# Editing an antibody against 6-carboxy-5,6,7,8-tetrahydropterin synthase

The target is 6-carboxy-5,6,7,8-tetrahydropterin synthase from Fastidiosibacteraceae.

Target sequence: MIYRVEKYLDGFSTCFRQWNAEHSHCRFLHGYAISFRLHFAAKSLDQHNWVWDFGWLKDKNHTIDGMTAKEWFHYMFDHTVVLSQKDPALETFKALEQQGLLQLRTLPYFSCEGIAEFVLNTLNPLVQQHSDNRVTLFRVDVMENNKNLGAVEVDYAH

Starting antibody Fv, numbered sequentially along each chain: VH: QVQLVESGGGLIQPGGSLRLSCAVSGFSISDNRMTWVRQAPGKGLEWVSVIYIKGSPKYADSVVGRFTISRDNSKNTLYLQMNSLRAEDTAVYYCASREPLSYNENGFHYWGQGTLVTVSS VL: DIQMTQSPSTLSASVGDRVTITCRASQSIYNYLAWYQQKPGKAPKLLIYDASKLQSGVPSRFSGSGSGTEFTLTISSLQPDDFATYYCQQGYYNNRATFGQGTKVDIK

Predicted starting complex, target first:
Amino acid sequence: MIYRVEKYLDGFSTCFRQWNAEHSHCRFLHGYAISFRLHFAAKSLDQHNWVWDFGWLKDKNHTIDGMTAKEWFHYMFDHTVVLSQKDPALETFKALEQQGLLQLRTLPYFSCEGIAEFVLNTLNPLVQQHSDNRVTLFRVDVMENNKNLGAVEVDYAH
Amino acid sequence: QVQLVESGGGLIQPGGSLRLSCAVSGFSISDNRMTWVRQAPGKGLEWVSVIYIKGSPKYADSVVGRFTISRDNSKNTLYLQMNSLRAEDTAVYYCASREPLSYNENGFHYWGQGTLVTVSS
Amino acid sequence: DIQMTQSPSTLSASVGDRVTITCRASQSIYNYLAWYQQKPGKAPKLLIYDASKLQSGVPSRFSGSGSGTEFTLTISSLQPDDFATYYCQQGYYNNRATFGQGTKVDIK
Repeated sequence: MIYRVEKYLDGFSTCFRQWNAEHSHCRFLHGYAISFRLHFAAKSLDQHNWVWDFGWLKDKNHTIDGMTAKEWFHYMFDHTVVLSQKDPALETFKALEQQGLLQLRTLPYFSCEGIAEFVLNTLNPLVQQHSDNRVTLFRVDVMENNKNLGAVEVDYAH
Repeated sequence: QVQLVESGGGLIQPGGSLRLSCAVSGFSISDNRMTWVRQAPGKGLEWVSVIYIKGSPKYADSVVGRFTISRDNSKNTLYLQMNSLRAEDTAVYYCASREPLSYNENGFHYWGQGTLVTVSS
Repeated sequence: DIQMTQSPSTLSASVGDRVTITCRASQSIYNYLAWYQQKPGKAPKLLIYDASKLQSGVPSRFSGSGSGTEFTLTISSLQPDDFATYYCQQGYYNNRATFGQGTKVDIK
């Protein structure tokens, strides 16, 4: 028996570009209201018959760089400019951040799938630690608008 | 291009105070957790303290209440204020960081050269 | 805190030998383990991160394996440059970092 739940998060104003999309307008800075769907699974329920307590998002005892998971989502994706670490213009964007004109965040590579993988790899260890390995965050969906979705999913064995 | 340079070590008597600095180039310290690690002569590595992007710093039990980690973002410099020094605080002190702008990697990619603190009467 | 125990504390080996160093964690740290090499008078150098990922510029004779509570650093064919002290380190999210006590690899 595998139990599953999901949590939807929105309210993130993110700006970005796909620097290597030379023949597309996506190479210019542009922004979307980004949202996330987090998918959790467990083989057993807790004492309240839940897979996962979503109050975890505000848990100050298990943080990422001193932030709760909710704070970390806003730090990374709300009113930020998200770029690939390989973006050739990074020094220009760092200079704009130094001038107080933007909040720069970088990822190993940029795409909805890249964001999804980054979120999964950042959060799943915290979920597993917090649940004593009972719960797994096995999938993250990233929606850059109502119509486009990128996702990553790891195998969750029965 | 990333460089960490410690300074401020020296000889001090027990009970004294010393402030270590770590000058950082190649990334902004406000966007990365920063760590102090020490190594007593002939001994292993010991984690001392970490300052996160947000929230309260953490300290090893051996130094809590005596050492304070801090940073000055305008100078891109990390500090370790060491008070009530003891002989067992004698060590080379390193500042260390993970790969800049990589939030999910484990390990300290960059280390300074270290600065020696000797606490002796 | 998570305690890290390395074995052996010292070993003697000849150039060309296969060397294995073990690190045990007091609780599961999944794959959040790093290995370092340190030579006298020098800062530690990262070899392996996330238990098995080889750091850029590190020779392929170094490899890491393991997960959970038991981890291994392997040097497939020891070279003269590899005589050093090796440390494992856990850096699990929001945990204090913890190092193993070190393993000195000496020439036989």

All structures and outcomes here are computed predictions, not laboratory measurements.

## 1. VH R98M

True or false: VH R98M, in CDR-H3, weakens predicted binding.

Result: True, it becomes weaker. VH R98 forms a salt bridge with D65, in a target loop. Methionine is similarly long but uncharged, so it cannot keep that pairing. The variant has no reliable modelled pose, which leaves the lost charge as a likely but unconfirmed cause.

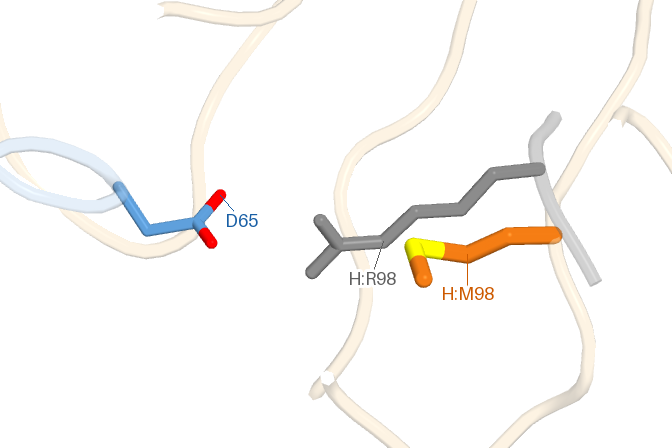
VH R98M beside target D65, with the old side chain in gray, the new one in orange and target residues in blue. Dashes in these pictures mark polar contacts in a single prediction; only those that persist from model to model count as bonds in the text.

## 2. VH D31W

Does VH D31W, in CDR-H1, make the modelled complex less stable?

Result: Yes, much less stable. VH D31 lies near target E97, and removing one of two neighboring negative charges might seem helpful. Tryptophan may simply be too bulky here, but the antibody cannot be placed with confidence, so no contacts explain the drop.

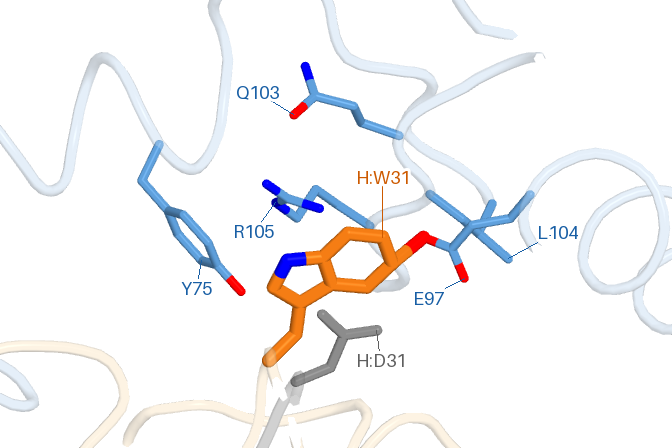
VH D31W with target Y75, E97, Q103, L104 and R105.

## 3. VH G55Q

Can VH G55Q, in CDR-H2, out-bind the current lead in the prediction?

Result: No, it falls far short. VH G55 only grazes target G66, and the glutamine variant's pose is uncertain. Glycine fits tight spaces and allows backbone angles that other residues resist, so a side chain may crowd or distort this loop.

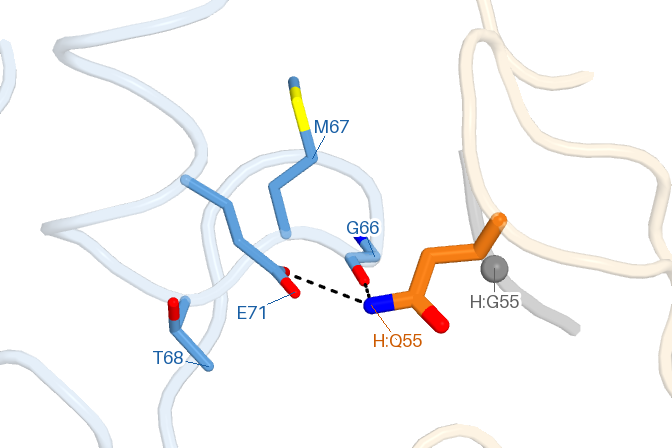
VH G55Q with target G66, M67, T68 and E71.

## 4. VH Y103F and VL Y30G

Will the target be bound less tightly after VH Y103F in CDR-H3 and VL Y30G in CDR-L1?

Result: No, about equally tightly in the prediction, and neither edit is kept. VH Y103 rests against target M76 and F118, while phenylalanine meets Y75, M76 and R105. VL Y30 touches target Q128 and N133, whereas glycine makes no lasting contact. VL N94 also slips off target T63. The edits could each be harmless or could offset one another.

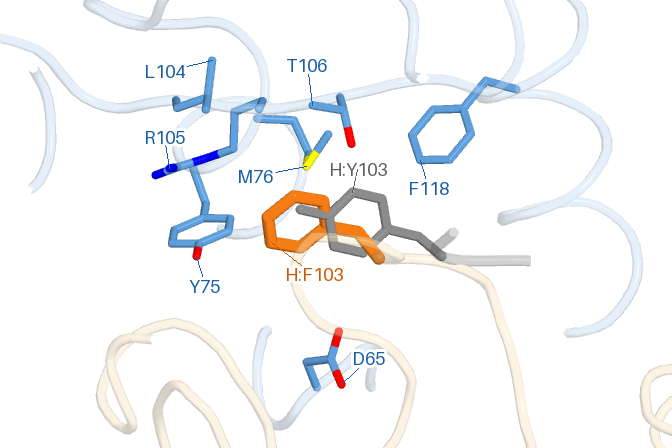
VH Y103F with target D65, Y75, M76, L104, R105, T106 and F118.

## 5. VL Y92F

True or false: VL Y92F, in CDR-L3, makes the antibody a weaker predicted binder.

Result: False, it becomes stronger, and this variant is now the current lead. VL Y92 leans on target Q129 and hydrogen-bonds to its backbone. Phenylalanine gives up that bond but lies against both P125 and Q129, while neighboring VL Y93 gains a hydrogen bond to the backbone of target T122. Without the hydroxyl, the ring seems to settle better onto this helix.

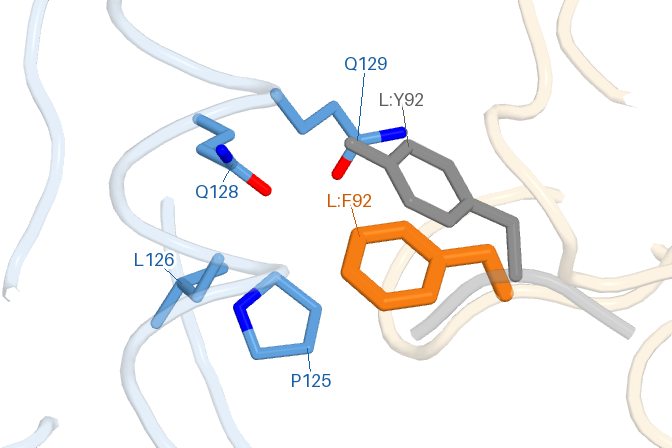
VL Y92F with target P125, L126, Q128 and Q129.

## 6. VH L101Y and VL N31R

Do VH L101Y in CDR-H3 and VL N31R in CDR-L1 make the predicted association less stable?

Result: No, it becomes more stable, and both edits join the current lead. VH L101 touches target T106 and makes backbone hydrogen bonds with Q85 and T106. Tyrosine keeps the T106 contacts and loses the Q85 bond, but reaches K94 and L104 and hydrogen-bonds to E97. Nearby, VH Y103 gains contact with target T106, including a bond to its backbone.

VL N31 has no stable contact, and arginine only brushes target N121 and P125. The tyrosine's ring and hydroxyl offer the more obvious explanation, but neither edit is tested alone.

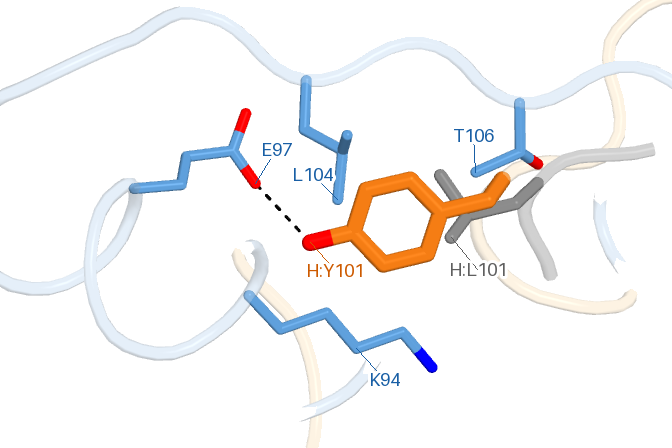
VH L101Y with target K94, E97, L104 and T106.

## 7. VH R33P

Can VH R33P, in CDR-H1, beat the current lead on predicted binding?

Result: No, it ties, and arginine stays. Proline replaces a salt bridge to target D65 with simple contact, and VH I53 loses its hold on D65 and M67. Meanwhile VL Y93 gains a backbone hydrogen bond with target D65, and VL N95 bonds to T63. The light chain may be making up for what the heavy chain loses.

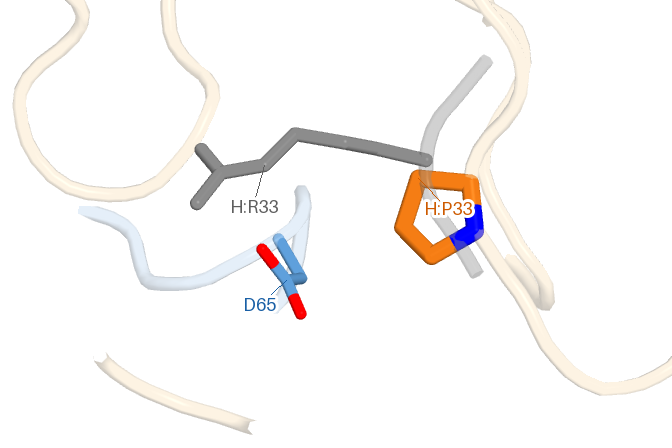
VH R33P beside target D65.

## 8. VH Y101S and VH Y103L

Will the modelled target be held less tightly after VH Y101S and VH Y103L?

Result: Yes, far less tightly. Serine at VH 101 touches target Q85 and T106 but loses the tyrosine's contacts with K94, E97 and L104. Leucine at VH 103 keeps target M76 and F118 but gives up Y75, R105 and T106. VL Y93 picks up target P125, apparently little compensation. The smaller side chains probably cover too little surface, though their separate costs are unknown.

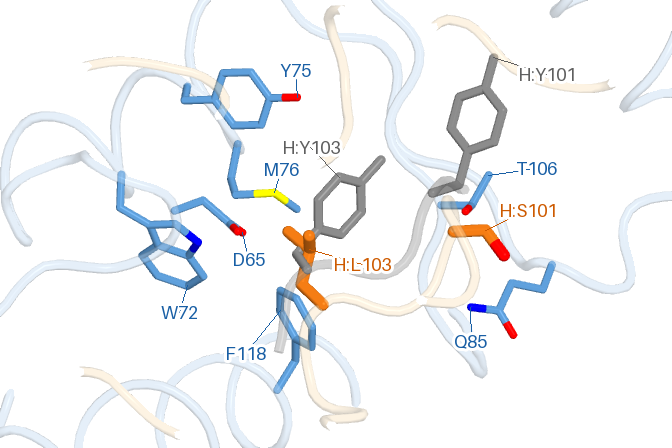
VH Y101S and Y103L with target D65, W72, Y75, M76, Q85, T106 and F118.

## 9. VH Y103N

True or false: VH Y103N lowers predicted affinity.

Result: True, it drops. The tyrosine spans target Y75, M76, R105, T106 and F118 and bonds to the T106 backbone, while the short, polar asparagine reaches only F118. VH Y101 also loses target E97 and L104, and VH N104 loses its hydrogen bond to T122. The ring at VH 103 appears to position its neighbors as well as making its own contacts.

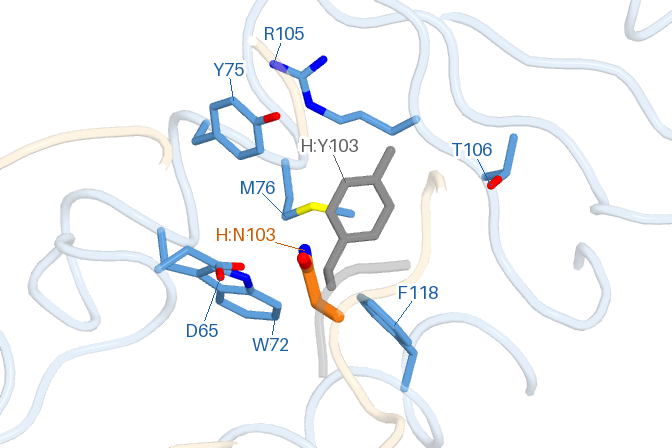
VH Y103N with target D65, W72, Y75, M76, R105, T106 and F118.

## 10. VL F92Y

Does VL F92Y, a return to the starting residue, destabilize the predicted complex?

Result: Yes, by a large margin. Tyrosine still touches target Q129 but trades the ring's contact with P125 for a hydrogen bond to its backbone. VL Y93 gains contact with P125, but VH Y103 and VL N94 lose their bonds to the target backbone at T106 and N61, respectively. As in variant 5, accommodating the hydroxyl seems to cost more than its bond returns.

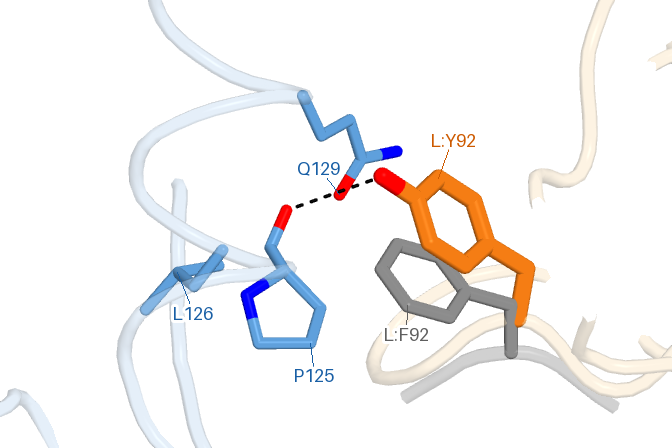
VL F92Y with target P125, L126 and Q129.

## 11. VL Y30W

Can the VL Y30W variant out-bind the current lead in the model?

Result: No, they come out about level, and tyrosine stays. VL Y30 lies against target Q128 and hydrogen-bonds to N133. Tryptophan keeps Q128 and exchanges that bond for contact with Q129, which looks like an even trade.

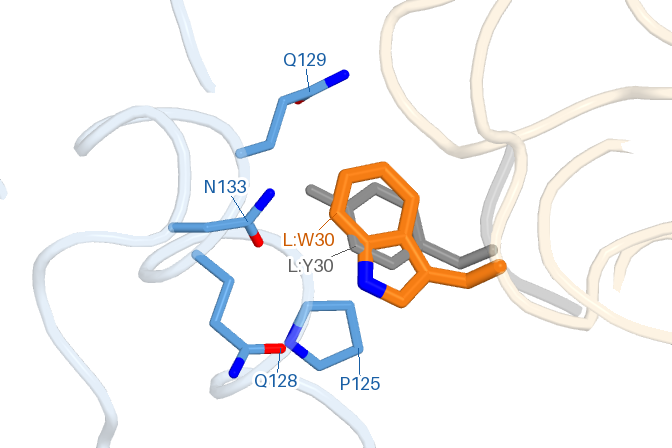
VL Y30W with target P125, Q128, Q129 and N133.

## 12. VH R33L and VL F92I

Will the target be bound less tightly after VH R33L and VL F92I?

Result: Yes, binding is predicted to loosen. Leucine loses the salt bridge to target D65 and scarcely reaches it, and VH I53 again lets go of D65 and M67. Isoleucine at VL 92 has no steady contact where phenylalanine covers target P125 and Q129. Since VH R33P ties without the salt bridge, the missing ring is a plausible cause, but leucine could also contribute.

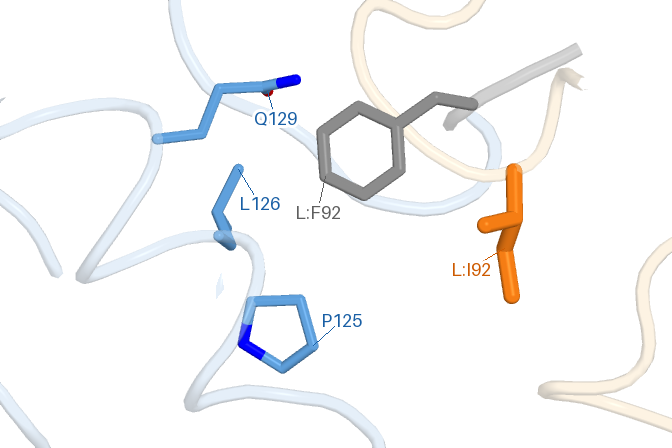
VL F92I with target P125, L126 and Q129.

## 13. VH Y103A

True or false: VH Y103A makes the antibody a weaker binder in the prediction.

Result: True, much weaker. Of the tyrosine's broad set of target contacts, alanine keeps only F118. VH Y101 loses target L104 and VH N104 loses its bond to T122, much as with asparagine. A methyl group probably leaves too much of the ring's space empty.

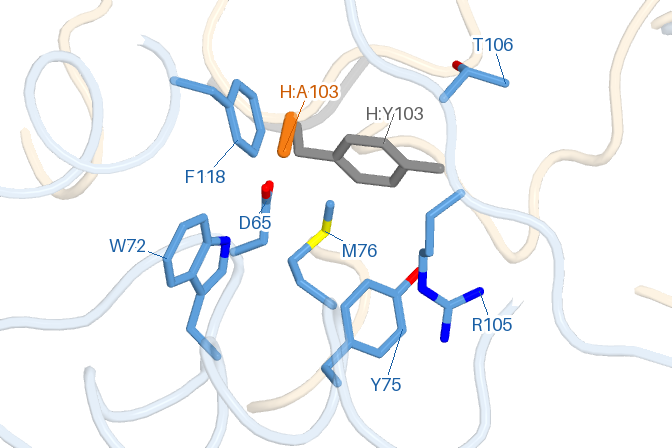
VH Y103A with target D65, W72, Y75, M76, R105, T106 and F118.

## 14. VL Y32F

Does VL Y32F, in CDR-L1, make the computed association less stable?

Result: No, it becomes more stable, and this variant takes over as the current lead. Both rings sit against target P125, so the visible changes lie elsewhere. VL Y30 gains contact with target Q129 and a bond to its backbone, and VL R31 bonds to the backbone of N121. VH Y103 loses some contact with target T106 but keeps its hydrogen bond. Removing a hydroxyl that has no target partner may let CDR-L1 fit the helix more closely.

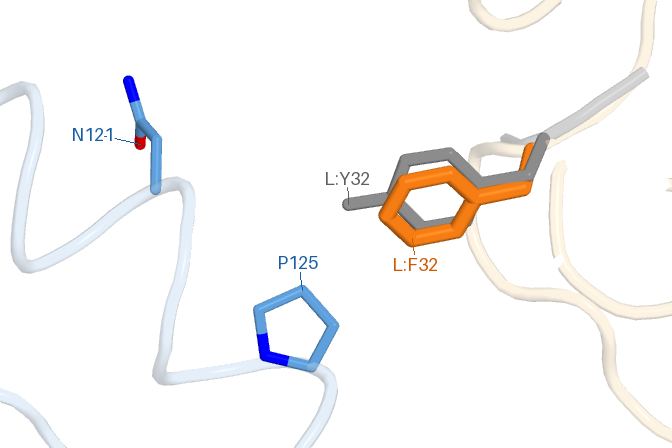
VL Y32F with target N121 and P125.

## 15. VH I53W and VH N104M

Can VH I53W in CDR-H2, together with VH N104M in CDR-H3, out-bind the current lead?

Result: No, the pair is predicted to fall short. Tryptophan keeps isoleucine's contacts with target M67 and Y75 but loses D65, backbone hydrogen bond included. VH K54 loses its own backbone bond to D65 and its contact with M67, suggesting that the bulky ring displaces the loop.

Methionine touches target F118, N121 and T122 but lacks asparagine's bond to T122. Elsewhere, VH Y103 regains contact with target T106 and VL Y30 loses some with Q129. Either edit could account for the decline.

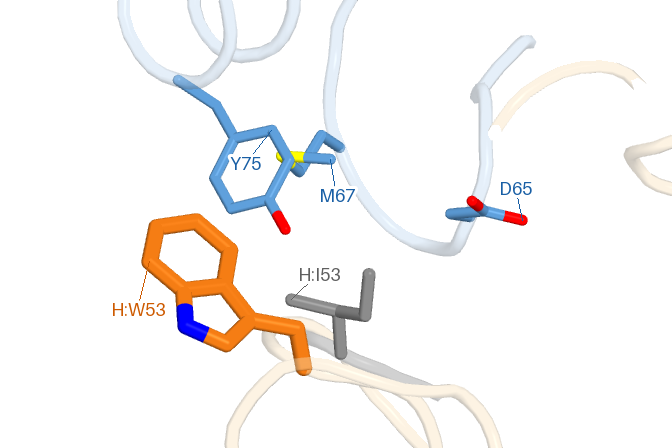
VH I53W with target D65, M67 and Y75.

## 16. VL Y93N

Will predicted binding be less tight after VL Y93N, in CDR-L3?

Result: Yes, less tight. VL Y93 bridges a target loop and helix, touching I64 and T122 and bonding to the T122 backbone. Asparagine bonds only to the backbone of target T63. Although VH Y103 regains contact with target T106, that apparently cannot replace the bridging ring.

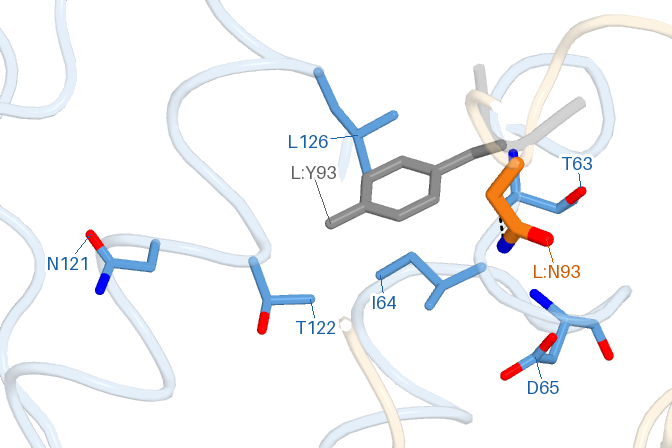
VL Y93N with target T63, I64, D65, N121, T122 and L126.

## The final design

The best design is variant 14, which carries VH L101Y with VL N31R, Y32F and Y92F. It is predicted to bind far better than the starting antibody, and its interface is modelled with confidence.

Final sequence: VH: QVQLVESGGGLIQPGGSLRLSCAVSGFSISDNRMTWVRQAPGKGLEWVSVIYIKGSPKYADSVVGRFTISRDNSKNTLYLQMNSLRAEDTAVYYCASREPYSYNENGFHYWGQGTLVTVSS VL: DIQMTQSPSTLSASVGDRVTITCRASQSIYRFLAWYQQKPGKAPKLLIYDASKLQSGVPSRFSGSGSGTEFTLTISSLQPDDFATYYCQQGFYNNRATFGQGTKVDIK

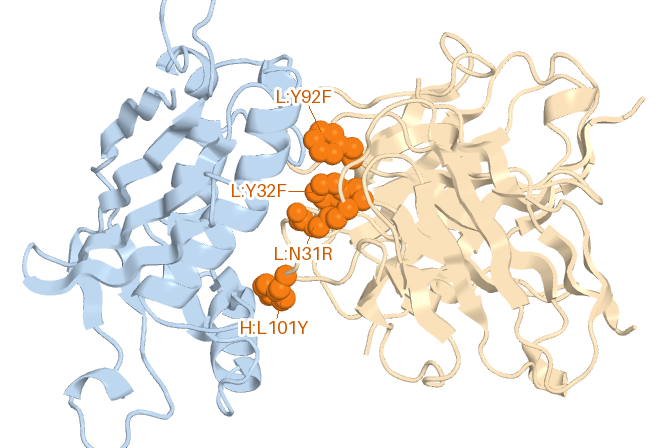
The whole final complex, with the target in pale blue, the antibody in pale orange and side chains that differ from the start as orange spheres.

## What this target wants

Along the target helix around P125 and Q129, the predictions favor aromatic rings. Phenylalanine beats tyrosine at both VL 32 and VL 92, while tyrosine at VL 93 links target T122 to I64. VL 30 is more forgiving and accepts tryptophan.

In CDR-H3, they favor a large ring at VH 103, against target Y75, M76, R105 and F118. Asparagine and alanine fare poorly there, while phenylalanine looks tolerable in its one paired test. Tyrosine at VH 101 reaches target K94, E97 and L104, though it shares credit for its gain with VL R31.

At the target's D65 loop, the predictions favor keeping arginine at VH 98, glycine at VH 55 and probably the backbone bonds from VH I53 and K54. The VH R33 salt bridge appears replaceable when other contacts compensate.

They argue against tryptophan at VH 31, against shrinking the rings at VH 103 and VL 93, and against assuming that a hydroxyl helps just because it can form a hydrogen bond.